Designing an antibody Fv against a DivIVA domain protein

An arginine on a proline-rich loop marks this site on a DivIVA domain protein from Streptosporangiaceae, beside helices bearing both hydrophobic and charged side chains. Nothing here is measured: the structures are modelled, and each outcome comes from comparing predicted interfaces.

Target: MFRPARFGMGYHEDEVDAFLDRVVATLRGTAEHPLTAQDVRDAMFTTVVLRTGYAIDEVDALLAEIAGLLERHGTPPCRQAVKRA

Starting Fv: VH: EVQLVESGGDLVKPGGSLKLSCAASGFTFSDYDMSWVRQTPDKRLEWVATIDSDGSYTYYPDTVKGRFTISRDNAKNTLYLQMSSLKSEDTAMYYCTREGEYGSDLDGAIAYWGQGTSVTVSS VL: NIMMTQSPSSLAVSAGEKVTMNCKSSQSASLQRLLSRLLAWYQQKPGQSPKLLIYWVSNRYSGVPDRFTGSGSGTDFTLTISSVQTEDLAVYYCHQGISYYPHTFGGGTKLEIK

Modelled complex:
Amino acid sequence: MFRPARFGMGYHEDEVDAFLDRVVATLRGTAEHPLTAQDVRDAMFTTVVLRTGYAIDEVDALLAEIAGLLERHGTPPCRQAVKRA
Amino acid sequence: EVQLVESGGDLVKPGGSLKLSCAASGFTFSDYDMSWVRQTPDKRLEWVATIDSDGSYTYYPDTVKGRFTISRDNAKNTLYLQMSSLKSEDTAMYYCTREGEYGSDLDGAIAYWGQGTSVTVSS
Amino acid sequence: NIMMTQSPSSLAVSAGEKVTMNCKSSQSASLQRLLSRLLAWYQQKPGQSPKLLIYWVSNRYSGVPDRFTGSGSGTDFTLTISSVQTEDLAVYYCHQGISYYPHTFGGGTKLEIK
């Protein structure tokens, strides 16, 4: 997904991955608790140093793009009119 | 067998109104989100409207928002598209489509299309 | 808004030849990679409604011959027909979407058979 932050501060990979799972569910209309644009802007992740983490600039750029999408179009409503699991 | 049969397409003048219908059979209609997709004379496909399975939410692109209304009657297994303030750009073949099953591999894809009903907006 | 750009707009080949056509999404590579499992391809033969051909980038829909192969990643996707048959004369559309804008189609690639 993102380049590793080899010699500097990076975001905790599992935390970013878990948040992006919620983003995907929100954008697909499958999230029980959909994220708003502000939720995406407010997202915070543990930073790691001297360990493998995601490049901060790449994660921030993606989240800014997603927040822009949600702001322009609104948070999608949940599509769970039929419970499917 | 899933069947979607559109009707109500016609020749209308600009500014006019038209209501399309889609009769659905072969599946539990109230379980599925439904959409209208149109094909303009230059063969481009354009999404027009989506309605969720119980009718609680509707979605439109800006090109038709405020002029078109998608609705459904789950007791009659029928999908509708009410079109108002019609423009020449609305000339197209209108397809009734069933959204892929929520949460399945086909979610987001359109496996079932009707035969289409033709709308011509001309002065 | 997502834009899907297909190339070429048309091509003509002889039966038995290999055909490759392309689809590019206007979204960033990162966002497109996140959402790439929604990409689908449709075939529309003359006088018919579109038919689902490929979903989730590379999965053949029921009844689709194995000469049709979908591939790609990031923003760039490919439909390949390994040995074109005369019945493959059609326009091919790529397609992607998200919940509130669920269906964006490419402009199509028209395949003709010499």

HC and LC denote the antibody's heavy and light chains, each numbered sequentially, and unlabelled residues belong to the target. Each candidate is compared with the baseline, the best design so far.

1. Problem: HC Tyr59 rests on Pro77, and LC Tyr100 on His73 and Pro76. What do HC Tyr59→Arg and LC Tyr100→His do together? Solution: The candidate is a poorer predicted binder, with no reliable pose. Tyrosine rings stack well on proline, so weaker stacking may be responsible, though neither substitution can be singled out.

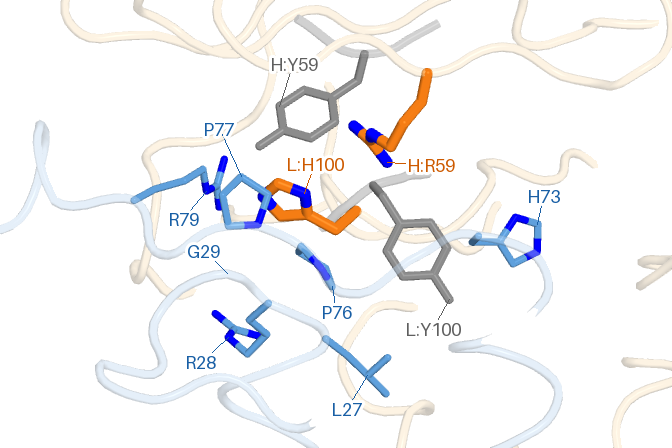
HC Tyr59→Arg and LC Tyr100→His near His73, Pro76 and Pro77, with old side chains gray, new ones orange and target residues blue. These views use one predicted model apiece and draw its polar contacts as dashes; the text goes by what most predictions agree on, which may be fewer bonds.

2. Problem: LC Leu38 lies against Arg28. How does LC Leu38→Glu fare? Solution: Predicted binding is about the same, and the baseline stays. The glutamate forms a salt bridge with Arg28, which may only repay the lost packing and the cost of shedding water.

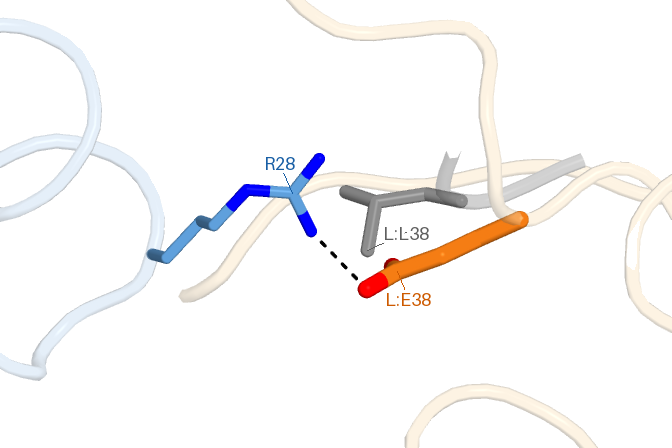
LC Leu38→Glu beside Arg28.

3. Problem: LC Ile98 only grazes Leu27. What follows from LC Ile98→Lys? Solution: This gives a poorer predicted binder whose placement is uncertain. A positive charge probably sits badly near hydrophobic Leu27 and positive Arg28.

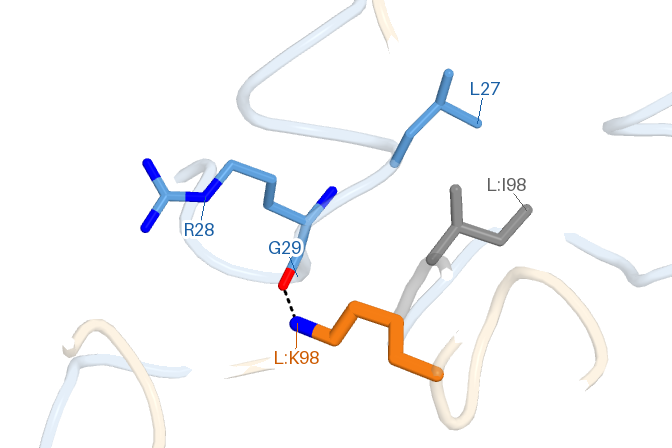
LC Ile98→Lys near Leu27, Arg28 and Gly29.

4. Problem: HC Tyr102 hydrogen-bonds to the Thr30 backbone and touches Thr30, Arg79 and Arg84. What does HC Tyr102→Ile bring? Solution: The candidate is a better predicted binder and becomes the baseline. Isoleucine gives up the hydrogen bond and settles against Arg79 and Gln80, suggesting that a compact hydrophobic group fits this loop better.

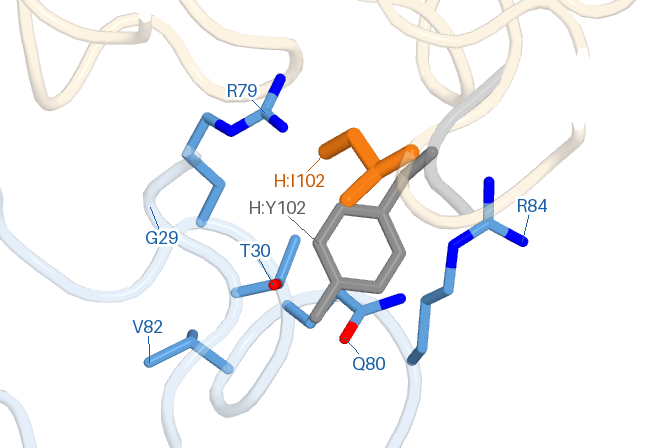
HC Tyr102→Ile among Thr30, Arg79, Gln80 and Arg84.

5. Problem: LC Leu31 nestles against Leu62 and Glu65. What happens with LC Leu31→Trp? Solution: The result is a far poorer predicted binder, lacking a dependable pose. The bulky indole probably cannot fit against the helix where leucine does.

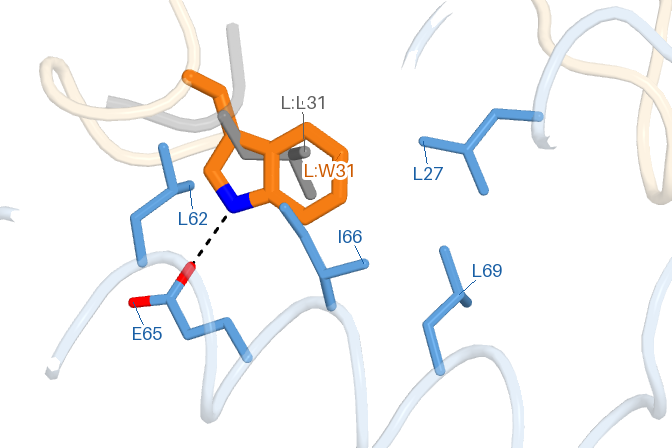
LC Leu31→Trp near Leu62, Glu65, Ile66 and Leu69.

6. Problem: In CDR-L3, LC Ser99 makes a backbone hydrogen bond with Leu27 and touches Arg28 and Pro76, while LC Pro102 has no steady contact. What of LC Ser99→Val with LC Pro102→Leu? Solution: A better predicted binder emerges, and both substitutions carry forward. The pose shifts, with LC Val99 on Pro76 and LC Leu102 taking over His73 from LC Tyr100. LC Ile98 also reaches Leu69. Added hydrophobic packing may explain the gain, which belongs to the pair.

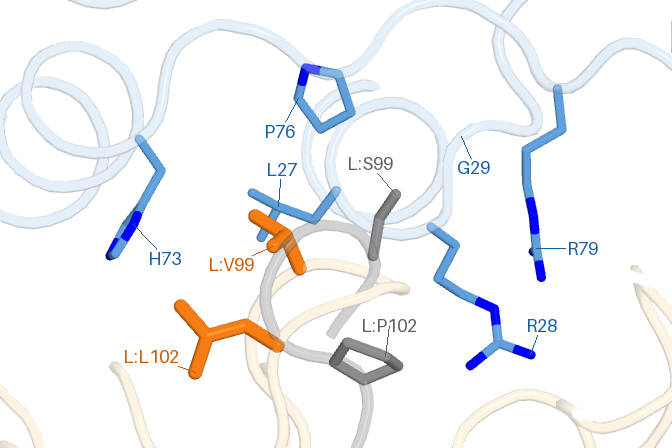
LC Ser99→Val and LC Pro102→Leu near Leu27, His73 and Pro76.

7. Problem: LC Val99 sits on Pro76. What is the effect of LC Val99→Gly? Solution: Glycine makes this a poorer predicted binder. It takes the backbone hydrogen bond with Leu27, which LC Tyr100 loses, but leaves Pro76 untouched. The missing side chain and a looser loop are plausible causes.

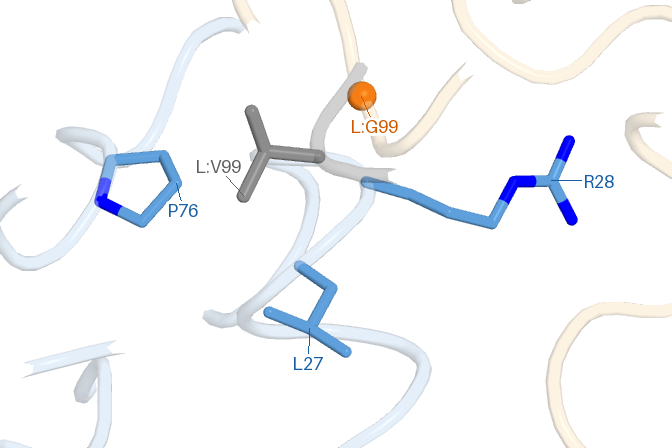
LC Val99→Gly near Leu27, Arg28 and Pro76.

8. Problem: LC Ser28 hydrogen-bonds to Glu65. How does LC Ser28→Lys compare? Solution: It is a poorer predicted binder. Despite its opposite charge, lysine merely leans on Glu65, and LC Arg33 loses its hydrogen bond to the Met1 backbone. A short hydrogen-bond donor seems better suited to this spacing.

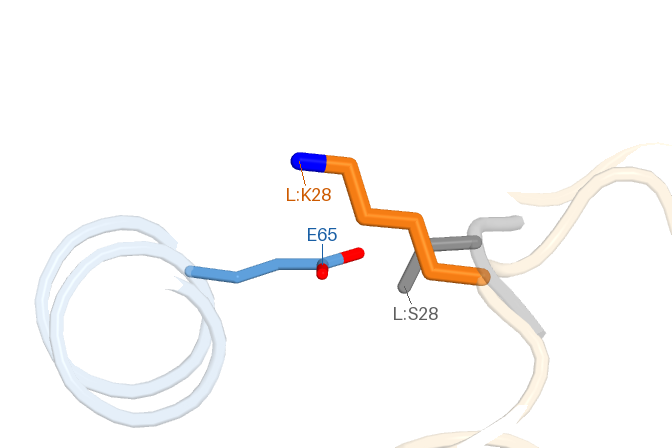
LC Ser28→Lys beside Glu65.

9. Problem: HC Tyr57 lies on Pro77, and LC Gly97 makes no lasting contact. Where do HC Tyr57→Asp and LC Gly97→Val lead? Solution: They yield a better predicted binder, the new baseline. HC Asp57 still touches Pro77, and LC Val97 stays off the target. Elsewhere, HC Tyr59 meets Pro77, LC Ile2 replaces LC Ile98 on Leu69, and the LC Ser28 backbone bonds to Glu65. LC Arg37 no longer crowds the like charge of Arg28. The benefit may therefore be indirect.

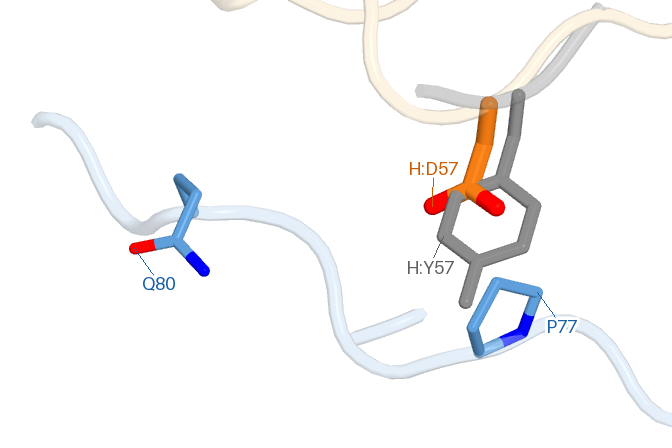
HC Tyr57→Asp near Pro77 and Gln80.

10. Problem: LC Arg37 has no steady partner, and LC Ile98 brushes Leu27 and Leu69. What comes of LC Arg37→Lys with LC Ile98→Asn? Solution: Together they make a poorer predicted binder. Their own contacts hardly change, but LC Ile2 leaves Leu69 and LC Leu35 leaves Val24. As with lysine earlier, a polar residue at LC 98 may unsettle hydrophobic packing, though the LC 37 substitution could contribute.

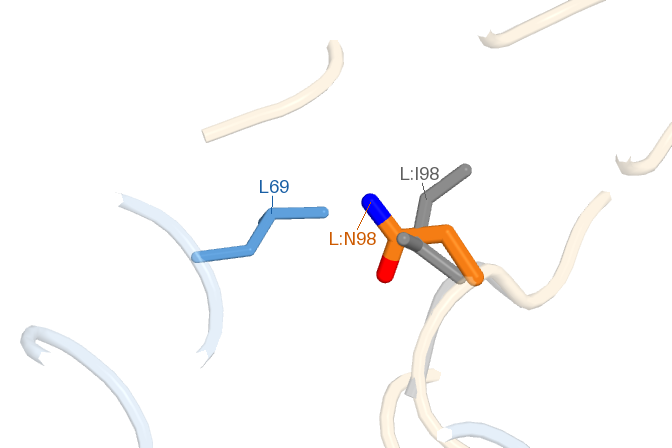
LC Ile98→Asn beside Leu69.

11. Problem: LC Ser36 has no regular contact, and LC Leu38 touches Arg28. What do LC Ser36→Gln and LC Leu38→Trp change? Solution: The candidate is a comparable predicted binder and is set aside. Glutamine finds no partner, while tryptophan spans Val24 and Arg28. Losses elsewhere, including LC Ile2 on Leu69 and HC Asp57 on Pro77, may offset that wider reach.

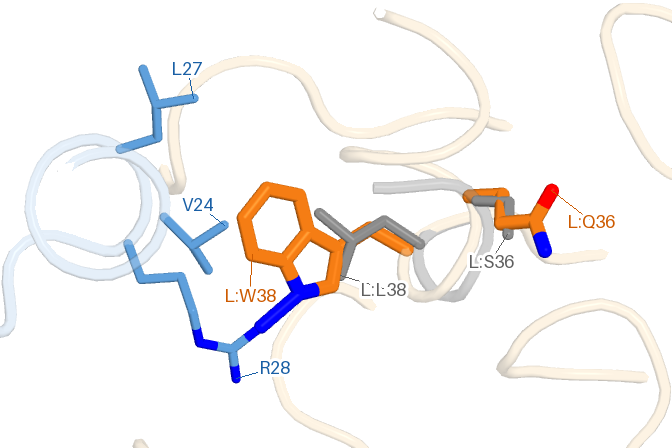
LC Ser36→Gln and LC Leu38→Trp near Val24, Leu27 and Arg28.

12. Problem: LC Arg33 touches Met1 and hydrogen-bonds to its backbone, while LC Leu34 covers Met1, Leu20 and Val24. How do LC Arg33→Gln and LC Leu34→Met perform? Solution: Predicted binding holds level, so the baseline stands. Glutamine stays on Met1 without the bond, and methionine reaches Leu20, Val23, Val24 and Ile66. This hydrophobic patch appears to accept either flexible or branched side chains.

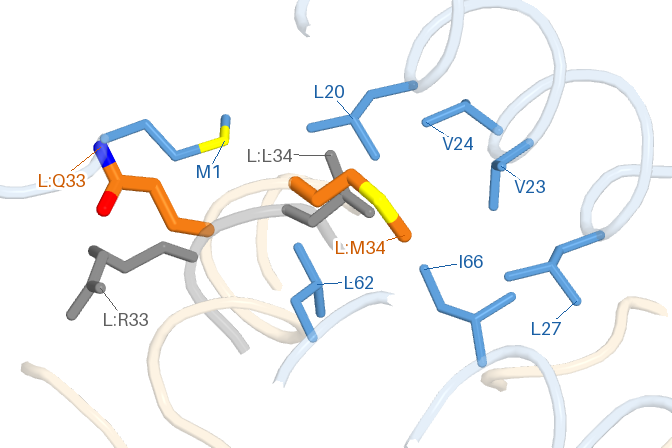
LC Arg33→Gln and LC Leu34→Met near Met1, Leu20, Val23, Val24 and Ile66.

13. Problem: HC Asp31 skims Val82, and HC Asp54 rests on Gln80. What results from HC Asp31→Thr with HC Asp54→Ser? Solution: Neither a better nor a poorer predicted binder, this candidate is not kept. Threonine has no steady contact, serine retains Gln80, and HC Asp57 trades Pro77 for a hydrogen bond to Gln80. Neither removed charge was in a salt bridge with the target, which may explain the tolerance.

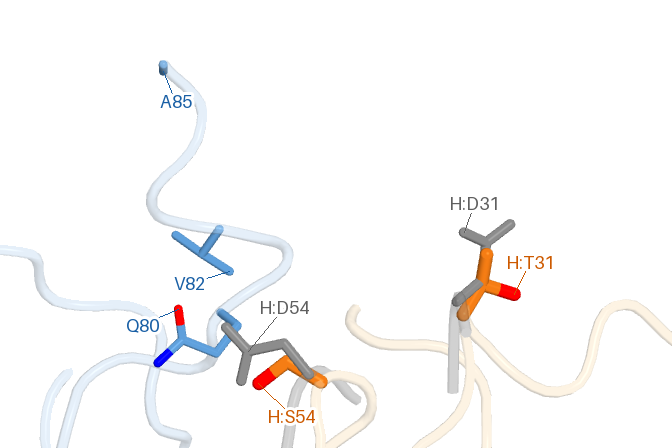
HC Asp31→Thr and HC Asp54→Ser near Gln80 and Val82.

14. Problem: HC Asp57 contacts Pro77. What does the reversal HC Asp57→Tyr do? Solution: It gives an equivalent predicted binder, and aspartate stays. Tyrosine touches Pro77 too. This points to LC Val97 as the source of the gain in candidate 9, perhaps by steadying CDR-L3.

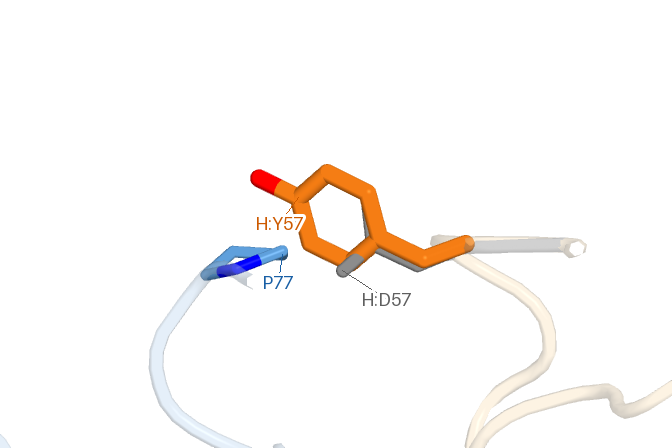
HC Asp57→Tyr beside Pro77.

15. Problem: LC Arg33 bonds to and lies against Met1, and LC Val99 touches Pro76. What about LC Arg33→Val with LC Val99→Ile? Solution: The prediction is essentially unchanged, as is the baseline. LC Val33 keeps only the packing on Met1, and LC Ile99 reaches His73 as well as Pro76. The Met1 hydrogen bond again looks dispensable, although added packing could mask its loss.

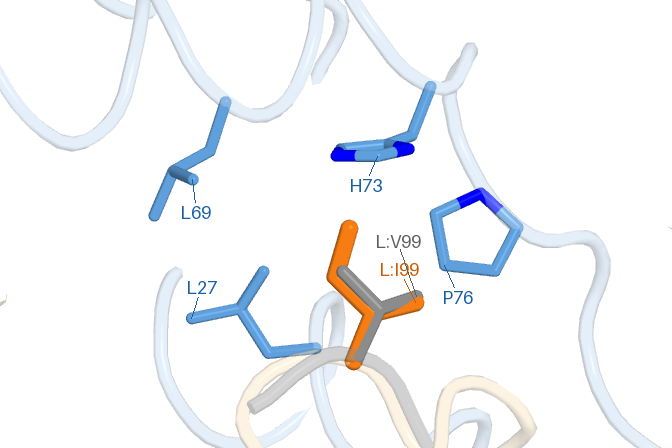
LC Val99→Ile near Leu27, Leu69, His73 and Pro76.

16. Problem: HC Ile102 now lies against Arg79 and Val82, and LC Leu102 against His73. What happens on restoring the originals with HC Ile102→Tyr and LC Leu102→Pro? Solution: This is a far poorer predicted binder. Tyrosine spreads across Thr30, Arg79, Gln80, Ala81 and Arg84, but proline loses His73, and LC Ile2 slips off Leu69. Broader contact need not mean better fit. The result agrees with candidates 4 and 6, though each reversal's share is unknown.

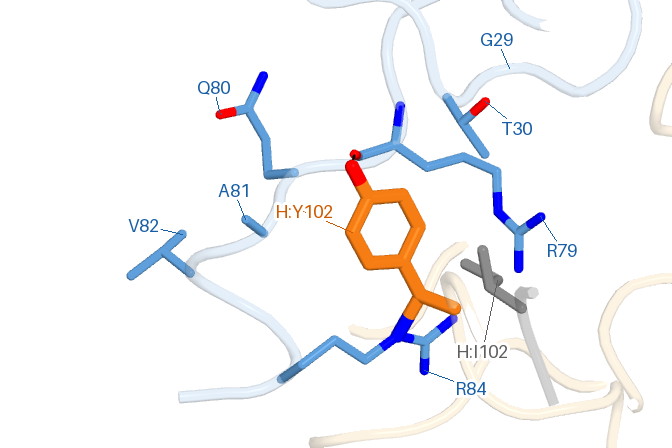
HC Ile102→Tyr among Thr30, Arg79, Gln80, Val82 and Arg84.

The best design is candidate 9, carrying HC Tyr57→Asp, HC Tyr102→Ile, LC Gly97→Val, LC Ser99→Val and LC Pro102→Leu. It is a far better predicted binder than the start, with moderate confidence in the modelled interface.

Final Fv: VH: EVQLVESGGDLVKPGGSLKLSCAASGFTFSDYDMSWVRQTPDKRLEWVATIDSDGSDTYYPDTVKGRFTISRDNAKNTLYLQMSSLKSEDTAMYYCTREGEIGSDLDGAIAYWGQGTSVTVSS VL: NIMMTQSPSSLAVSAGEKVTMNCKSSQSASLQRLLSRLLAWYQQKPGQSPKLLIYWVSNRYSGVPDRFTGSGSGTDFTLTISSVQTEDLAVYYCHQVIVYYLHTFGGGTKLEIK

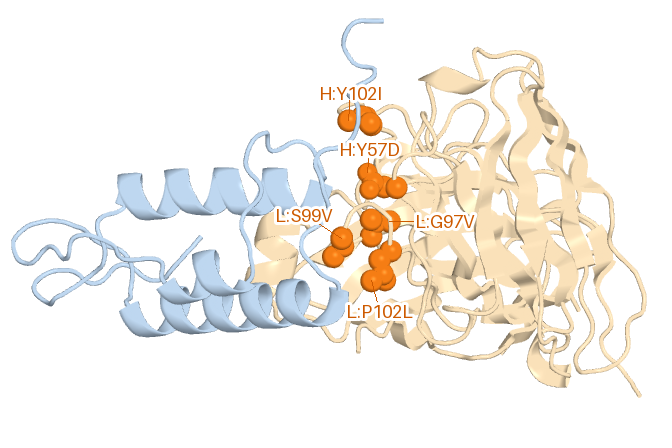
The final complex, with the target pale blue, the binder pale orange and side chains that differ from the start as orange spheres.

What does this target want from a binder? The predictions favor compact hydrophobic side chains: isoleucine at HC 102 against Arg79 and Val82, valine or isoleucine at LC 99 on Pro76, leucine at LC 102 on His73, and probably valine at LC 97 as support. On the helices, they favor leucine at LC 31, leucine or methionine at LC 34, and serine at LC 28 bonding to Glu65.

The best model also pairs HC Asp33 and HC Asp107 with Arg79, though neither is varied, and keeps HC Tyr59 and LC Tyr100 on the loop prolines. HC 57, LC 33 and LC 38 appear tolerant. The predictions argue against tryptophan at LC 31, lysine at LC 28, glycine at LC 99, charged or polar residues at LC 98, tyrosine at HC 102, and replacing both proline-facing tyrosines with arginine and histidine.